Side-chain replacements in a minibinder against a Methylobacterium protein

The binder covers an exposed strand of the target, the largely nonpolar surface beside it, and loops on either flank. The target is listed as 4-aminobutyrate aminotransferase from an unclassified Methylobacterium, and the sequence may be one domain of it. All structures and binding effects here are computed, not measured.

Target: MPWFLSLLLLSGVLIGSVQAKEVRRTVDGKAGQDARIGLFGSITPDCKAERTPPVRIVQPPTHGTIIVGAGQTQVPASGGSCAGSAFPVLAIFYRPAADFAGEDTTILEFDSGLPEKQVQIVDVIIQR

Starting binder, 87 residues: MKLLVAYLWREGDKIKAAYKYEVEGYDIFIFAKPKITAKNFDDAVKELLEYYKKEYKYAGLPTSEVNPKIEKIKVDGREVIRLSFPQ

Backbone model:
């Protein structure tokens, strides 16, 4: 079992070797409309707004484009002790190509000030 | 509120923390930096877990779900404690 197990361990090491914390998500959308990937922001310990984390498109989608805009939102009621606090966000959308329906994927990396890079693998499902 | 990952590391004689959480159902992701007063990693982990239990209480969540896997890792030559939360 030594060389087969080594190959499996090498595959696992490759997955973890980017020193990143990956989150994989599915986002649903509709043809001809922008689909919201998410709102991304930073707060201080006393619920004060901080500068939004920069984003990098590691893998662009193949059937659309990524739109990055500035926005503002409030921490929802279910968001802990900072609930109700307003803070700036990156508002990130997927814009499907004209008449596209189907599946697309993009990979986004956030410079959040955390020791490991924070990565979102986003599968977008566009229905007609 | 769903805690995703947290970190502790040294900067000089201080211990710093940062974490990422999401607010499920809203697609909102928040990077936050709680204050840590402990002077060693063992005490810093305890302080951080108590902080998260308080945050879970504010969110109406059971504090028993604050049960991360705790690992010592190296990132760019720096010792880092990583707390990984169950998904």
């Amino acid at each position: 079992m030594p060389w087969f197990l080594s190959l499996l361990l090498l595959s696992g090491v490759l997955i973890g070797s980017v020193q990143a914390k990956e989150v994989r998500r599915t986002v649903d959308g509709k043809a001809g409309q922008d689909a919201r990937i998410g709102l991304f922001g930073s707060i201080t310990p006393d619920c004060k707004a901080e500068r939004t984390p920069p984003v990098r498109i590691v893998q662009p989608p193949t059937h659309g484009t990524i739109i990055v805009g500035a926005g503002q939102t409030q921490v929802p009621a279910s968001g802990g002790s900072c609930a109700g606090s307003a803070f700036p966000v990156l508002a990130i959308f997927y814009r499907p190509a004209a008449d596209f329906a189907g599946e697309d994927t993009t990979i986004l990396e956030f410079d959040s000030g955390l020791p490991e890079k924070q990565v979102q693998i986003v599968d977008v499902i566009i229905q007609r | 509120m769903k805690l995703l990952v947290a970190y502790l590391w040294r900067e000089g004689d201080k211990i710093k923390a940062a974490y990422k959480y999401e607010v499920e159902g809203y697609d909102i992701f928040i990077f936050a930096k709680p204050k840590i007063t402990a002077k060693n990693f063992d005490d810093a982990v305890k302080e951080l877990l108590e902080y998260y239990k308080k945050e879970y209480k504010y969110a109406g969540l059971p504090t028993s779900e604050v049960n991360p896997k705790i690992e010592k890792i190296k990132v760019d030559g720096r010792e880092v404690i990583r707390l990984s939360f169950p998904q």

Binder residues D27 to F31 pair with target strand L39 to I43. Each mutant is built on and compared with the reference, the best design so far.

1. Do L4->I, K20->E and F29->P leave affinity intact? Result: No, predicted affinity drops sharply. Binder F29 lies against target R25, F40 and Q120 and forms backbone hydrogen bonds with L39 and G41. Proline, which has no amide hydrogen, loses those bonds, making it the likeliest cause. Binder E20 still bonds to target Q118, and binder I4 only grazes target K21.

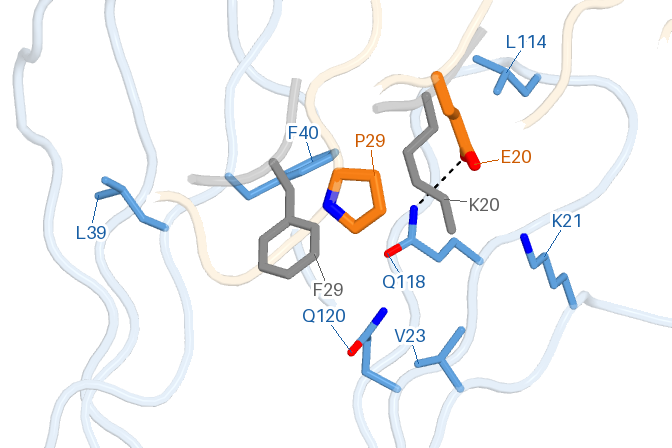
F29->P and K20->E near target L39, F40 and Q118, with old side chains gray, new ones orange and target residues blue. Here and below, any dashes link polar atoms that lie close in one sampled model; only those that persist from model to model count as bonds in the text.

2. What is the expected effect of A18->G and R78->S? Result: They are expected to enhance binding, and this mutant becomes the reference. Glycine gives up most contact with target L114, and serine loses a faint touch on target P115. Binder K33 and V75 now meet target G113 and P115, respectively, so the smaller residues may let that loop settle differently.

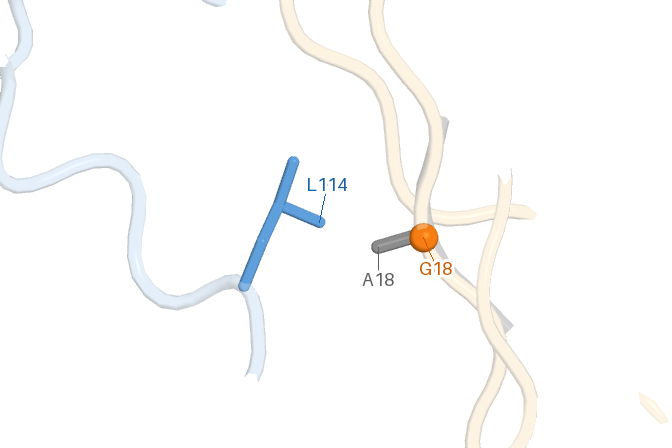
A18->G beside target L114.

3. Is the mutant with V5->E and A32->E an improvement? Result: No, it is a predicted step backward. Binder E5 reaches target K21 and binder E32 meets target T44 and P45, but binder Y7 loses its hydrogen bond to target Q118. Partly shielding a carboxylate from water may cost more than the new contacts repay.

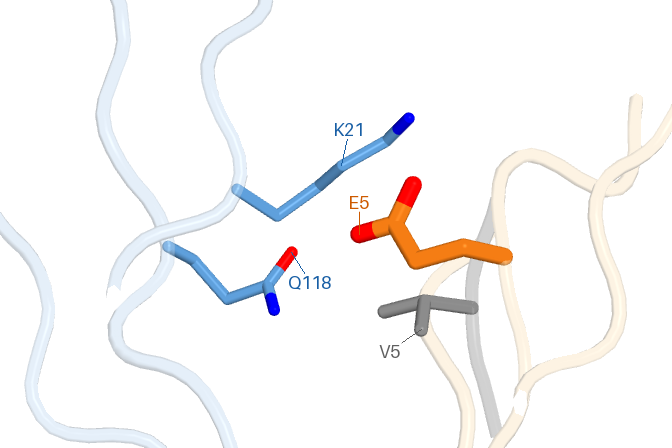
V5->E near target K21 and Q118.

4. Should D27->E, I28->E and I30->M be avoided? Result: As a set, yes; modelled binding falls steeply. Binder E27 keeps the salt bridge to target R25 but loses backbone pairing with L39. Position 28 leaves target L39 and P76, and position 30 leaves target V75 and F87. The new partners suggest a strand displaced from the nonpolar surface that suits its isoleucines.

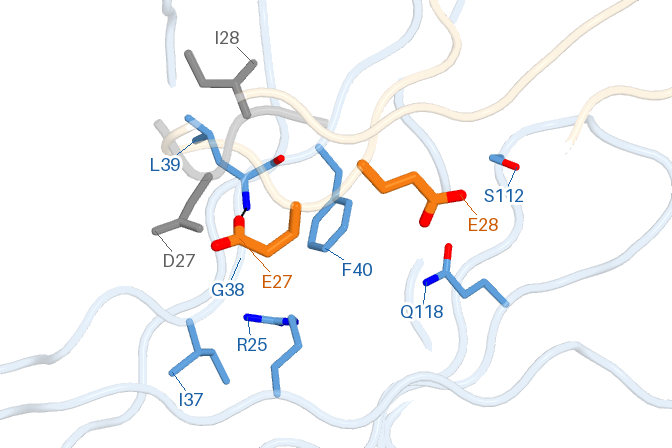
D27->E and I28->E near target R25, L39 and F40, with the old binder laid onto the new pose.

5. Does affinity survive F29->Y, K33->L and E55->K? Result: No, predicted affinity is far lower. The binder shifts, and position 29 abandons its strand pairing for target T73, P76 and F87. The hydrogen bonds from binder E55 to target S81 vanish, as does the contact of binder K33 with target G113. This mutant alone cannot apportion the blame.

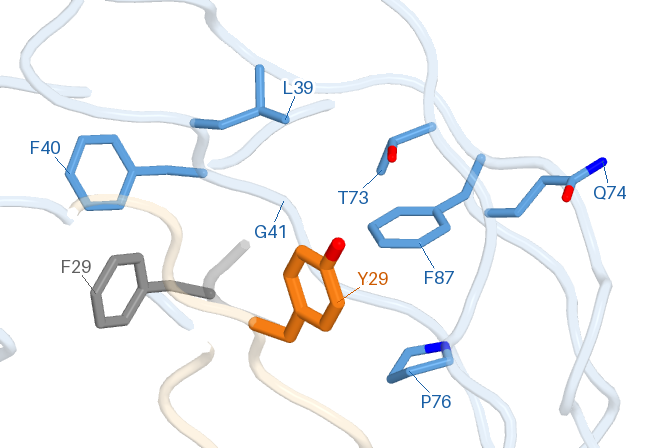
F29->Y with target L39, F40, T73, P76 and F87.

6. What should we expect from G18->A, Y26->V and V75->I? Result: Binding is expected to diminish greatly. Alanine regains target L114, and isoleucine adds target E116. Valine, however, loses most contact with target P76 and the backbone hydrogen bond to R36. A short, branched side chain may fit this binder loop poorly, though its effect is not isolated.

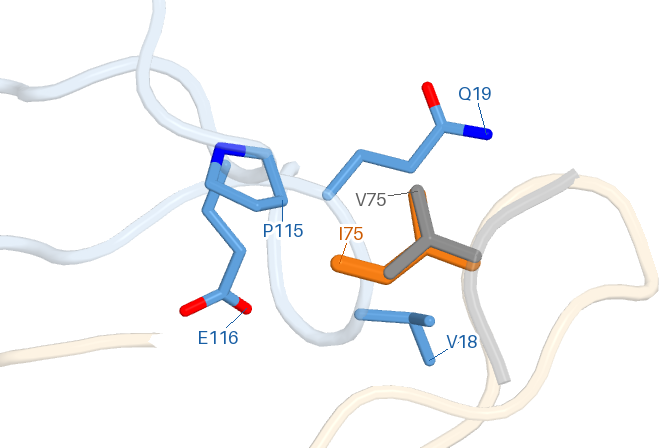
V75->I beside target P115 and E116.

7. Do K20->Q, E22->R and A32->I improve on the reference? Result: Yes, they are a predicted improvement, and all three carry forward. Binder I32 rests against target I43 and P45, where alanine hardly reaches, plausibly adding useful nonpolar burial. Binder Q20 trades a hydrogen bond to target Q118 for packing, and binder R22 brushes target R25.

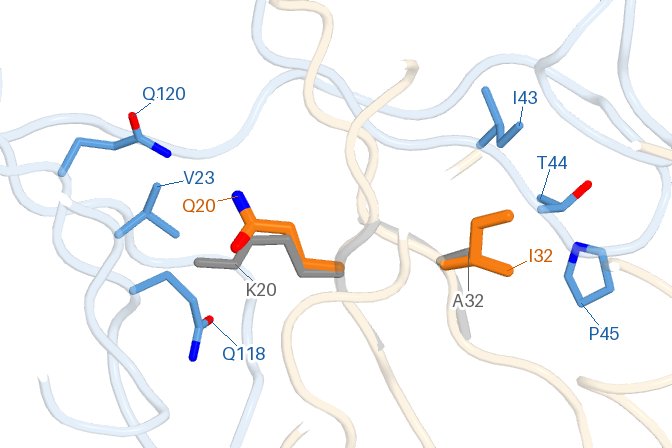
K20->Q and A32->I near target I43, P45 and Q118.

8. Should we avoid Y26->H and K57->E? Result: Not necessarily; the pair is predicted to be neutral, and the reference stays. Histidine keeps a ring against target P76, while binder position 57, on the helix, makes no lasting target contact with either charge.

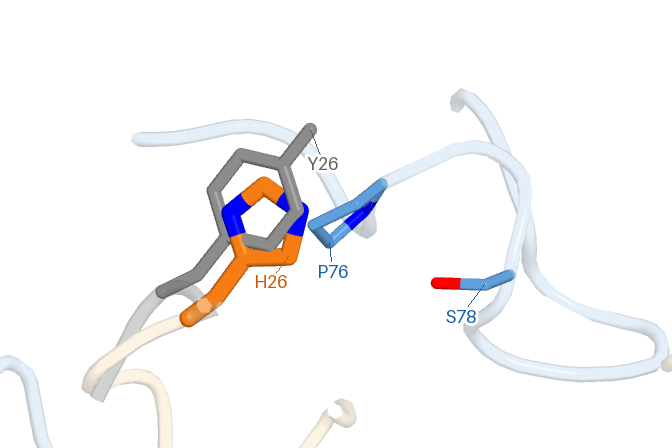
Y26->H beside target P76 and S78.

9. Do Y26->H and K35->D preserve affinity? Result: Yes, predicted affinity is about the same, and neither is adopted. Binder H26 holds target P76 and adds a backbone hydrogen bond to R36, while binder Q20 loses its packing with target Q118. Position 35 only skims target P45, which may explain the tolerated charge reversal.

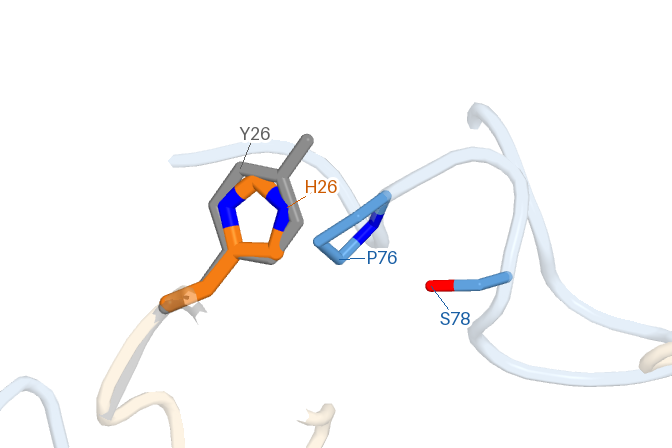
Y26->H near target P76 and S78.

10. How are Y26->H, K57->E and S78->R expected to affect binding? Result: Essentially no effect is expected, so the reference stands. The ring contact with target P76 persists, and binder positions 57 and 78 have no stable partner on the target before or after.

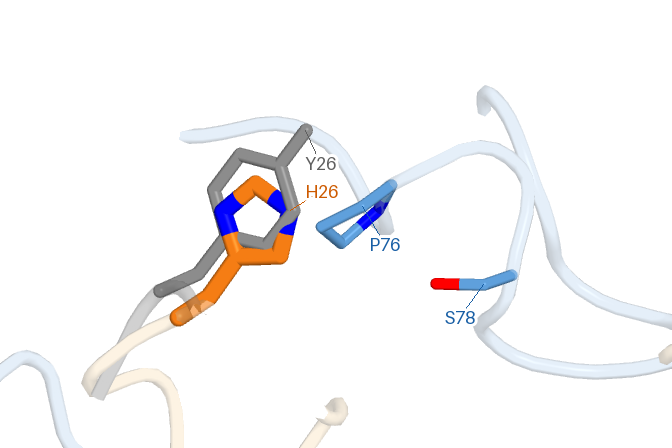
Y26->H with target P76 and S78.

11. Is the mutant with Y7->H, Q20->T and K33->H an advance? Result: No, it is predicted to be worse. Binder H7 retains target L114 to E116 but, perhaps being too short, loses the hydrogen bond to Q118, although binder T20 makes one. Binder H33 also loses packing with target G113, and binder F31 with target L114, suggesting a looser hold on that loop.

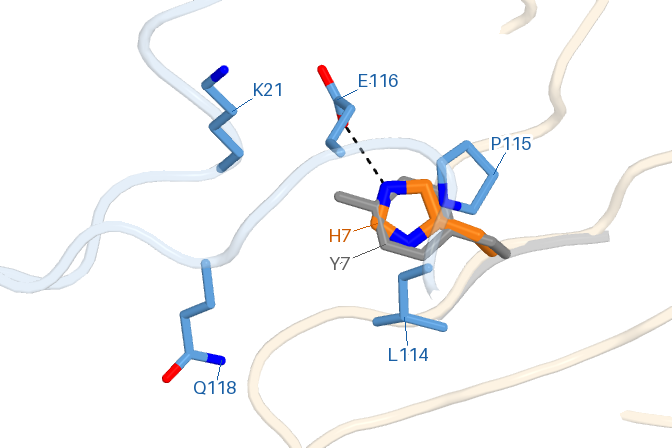
Y7->H near target L114, P115, E116 and Q118.

12. Are F29->Y, K35->L and R82->K to be avoided? Result: Not necessarily; computed binding is about level, and the reference is unchanged. Binder Y29 keeps the strand pairing and adds a hydrogen bond to target R25. Binder K82 preserves the salt bridge to target E116, and binder L35 remains peripheral. Tyrosine at 29 is therefore unlikely to explain mutant 5 by itself.

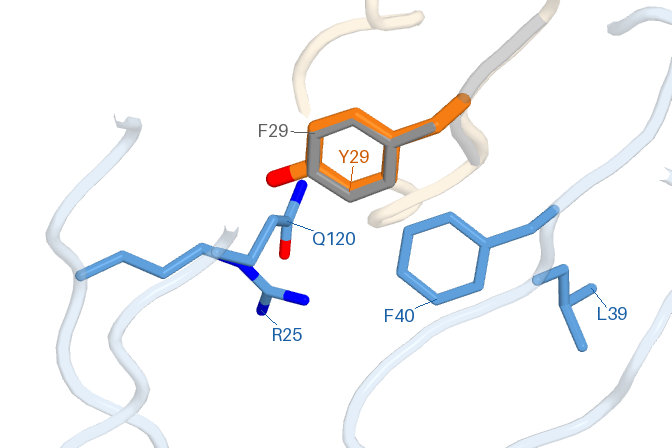
F29->Y among target R25, L39, F40 and Q120.

13. Is affinity intact after Y7->F, I32->E and I73->F? Result: No, a large drop is predicted. Lacking the hydroxyl, binder F7 cannot hydrogen-bond to target E116 and Q118, and binder E32 loses target I43. Although binder F73 gains packing with target E116, the pose moves and the salt bridge from binder D27 to target R25 breaks.

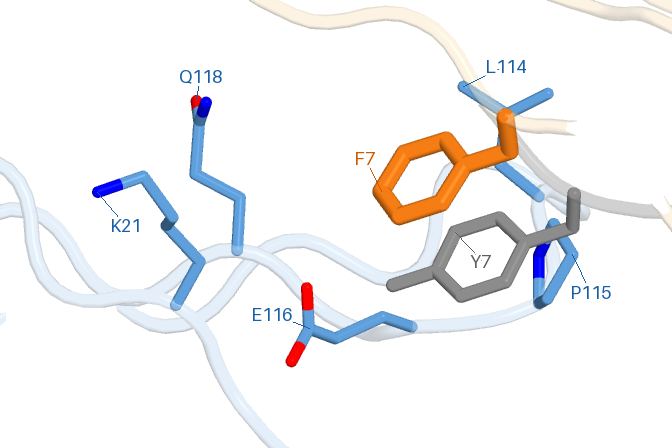
Y7->F near target L114, P115, E116 and Q118.

14. What effect is expected of Y26->H, Y52->F and L61->A? Result: Binding is expected to strengthen, and this becomes the reference. Binder H26 keeps target P76, while binder positions 52 and 61 make no lasting target contact. The contacts do not explain the gain. Since earlier H26 mutants are neutral, the other replacements may act through the binder's own fold.

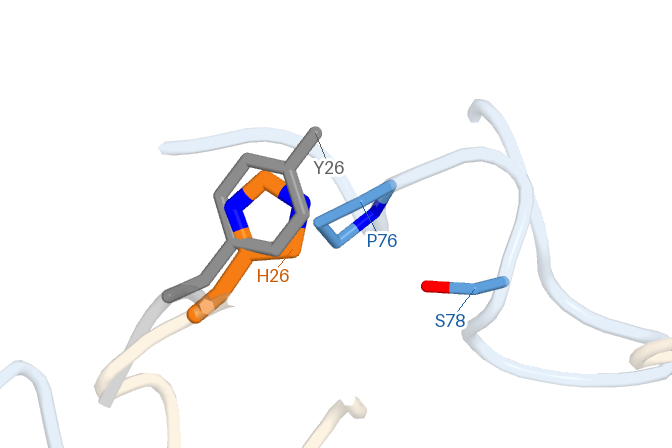
Y26->H next to target P76 and S78.

15. Do L4->M, V5->I and A59->V make a better binder? Result: No, the prediction is roughly equal, and they are not retained. Binder M4 reaches target V23, binder I5 stays on target K21, and binder V59 sits against target S78 and G80. Extra contact at these margins apparently adds little.

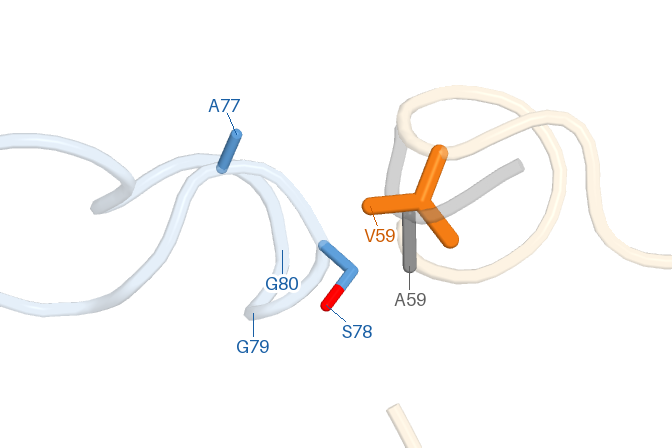
A59->V beside target S78, G79 and G80.

16. Should L4->F, I73->M and R82->H be avoided? Result: Together, yes; predicted binding drops. Histidine, shorter and mostly uncharged, loses arginine's salt bridge to target E116 and its hydrogen bond to the target Q19 backbone. Binder F31 also loses target L114. These losses seem to outweigh new packing of binder F4 and M73 against target V23 and E116.

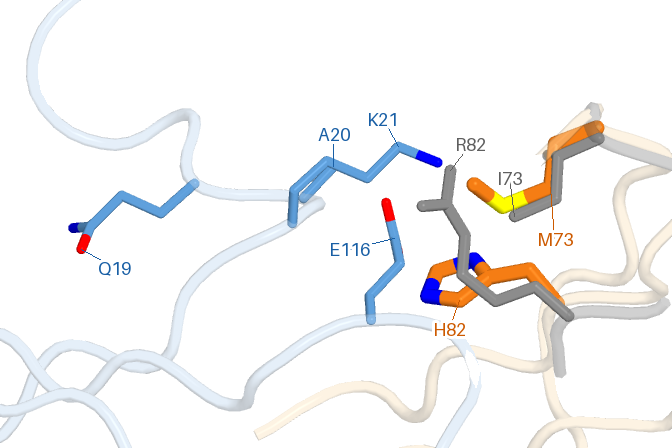
R82->H and I73->M near target Q19, K21 and E116.

The best design overall is mutant 14, predicted to bind far better than the start. It carries A18->G, K20->Q, E22->R, Y26->H, A32->I, Y52->F, L61->A and R78->S.

Final binder: MKLLVAYLWREGDKIKAGYQYRVEGHDIFIFIKPKITAKNFDDAVKELLEYFKKEYKYAGAPTSEVNPKIEKIKVDGSEVIRLSFPQ

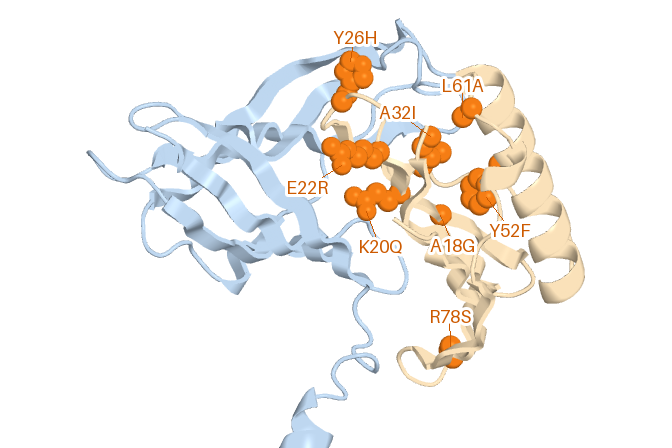
The final complex, with the target pale blue, the binder pale orange and side chains that differ from the start as orange spheres.

What, then, does this target want? The predictions favor a binder strand paired with target L39 to I43, with D27 facing target R25, nonpolar side chains at 28, 30 and 32, and aromatic rings at 29 and 31. On one flank they favor binder Y7, hydrogen-bonded to target E116 and Q118, and a positive charge at binder 82. On the other they favor a ring at binder 26 against target P76, with binder E55 bonded to target S81.

Because replacements come in groups, single-position lessons are inferences. In the binder, the predictions argue against proline at 29, glutamate at 28 or 32, valine at 26, lysine at 55, histidine at 82, and giving up the tyrosine at 7.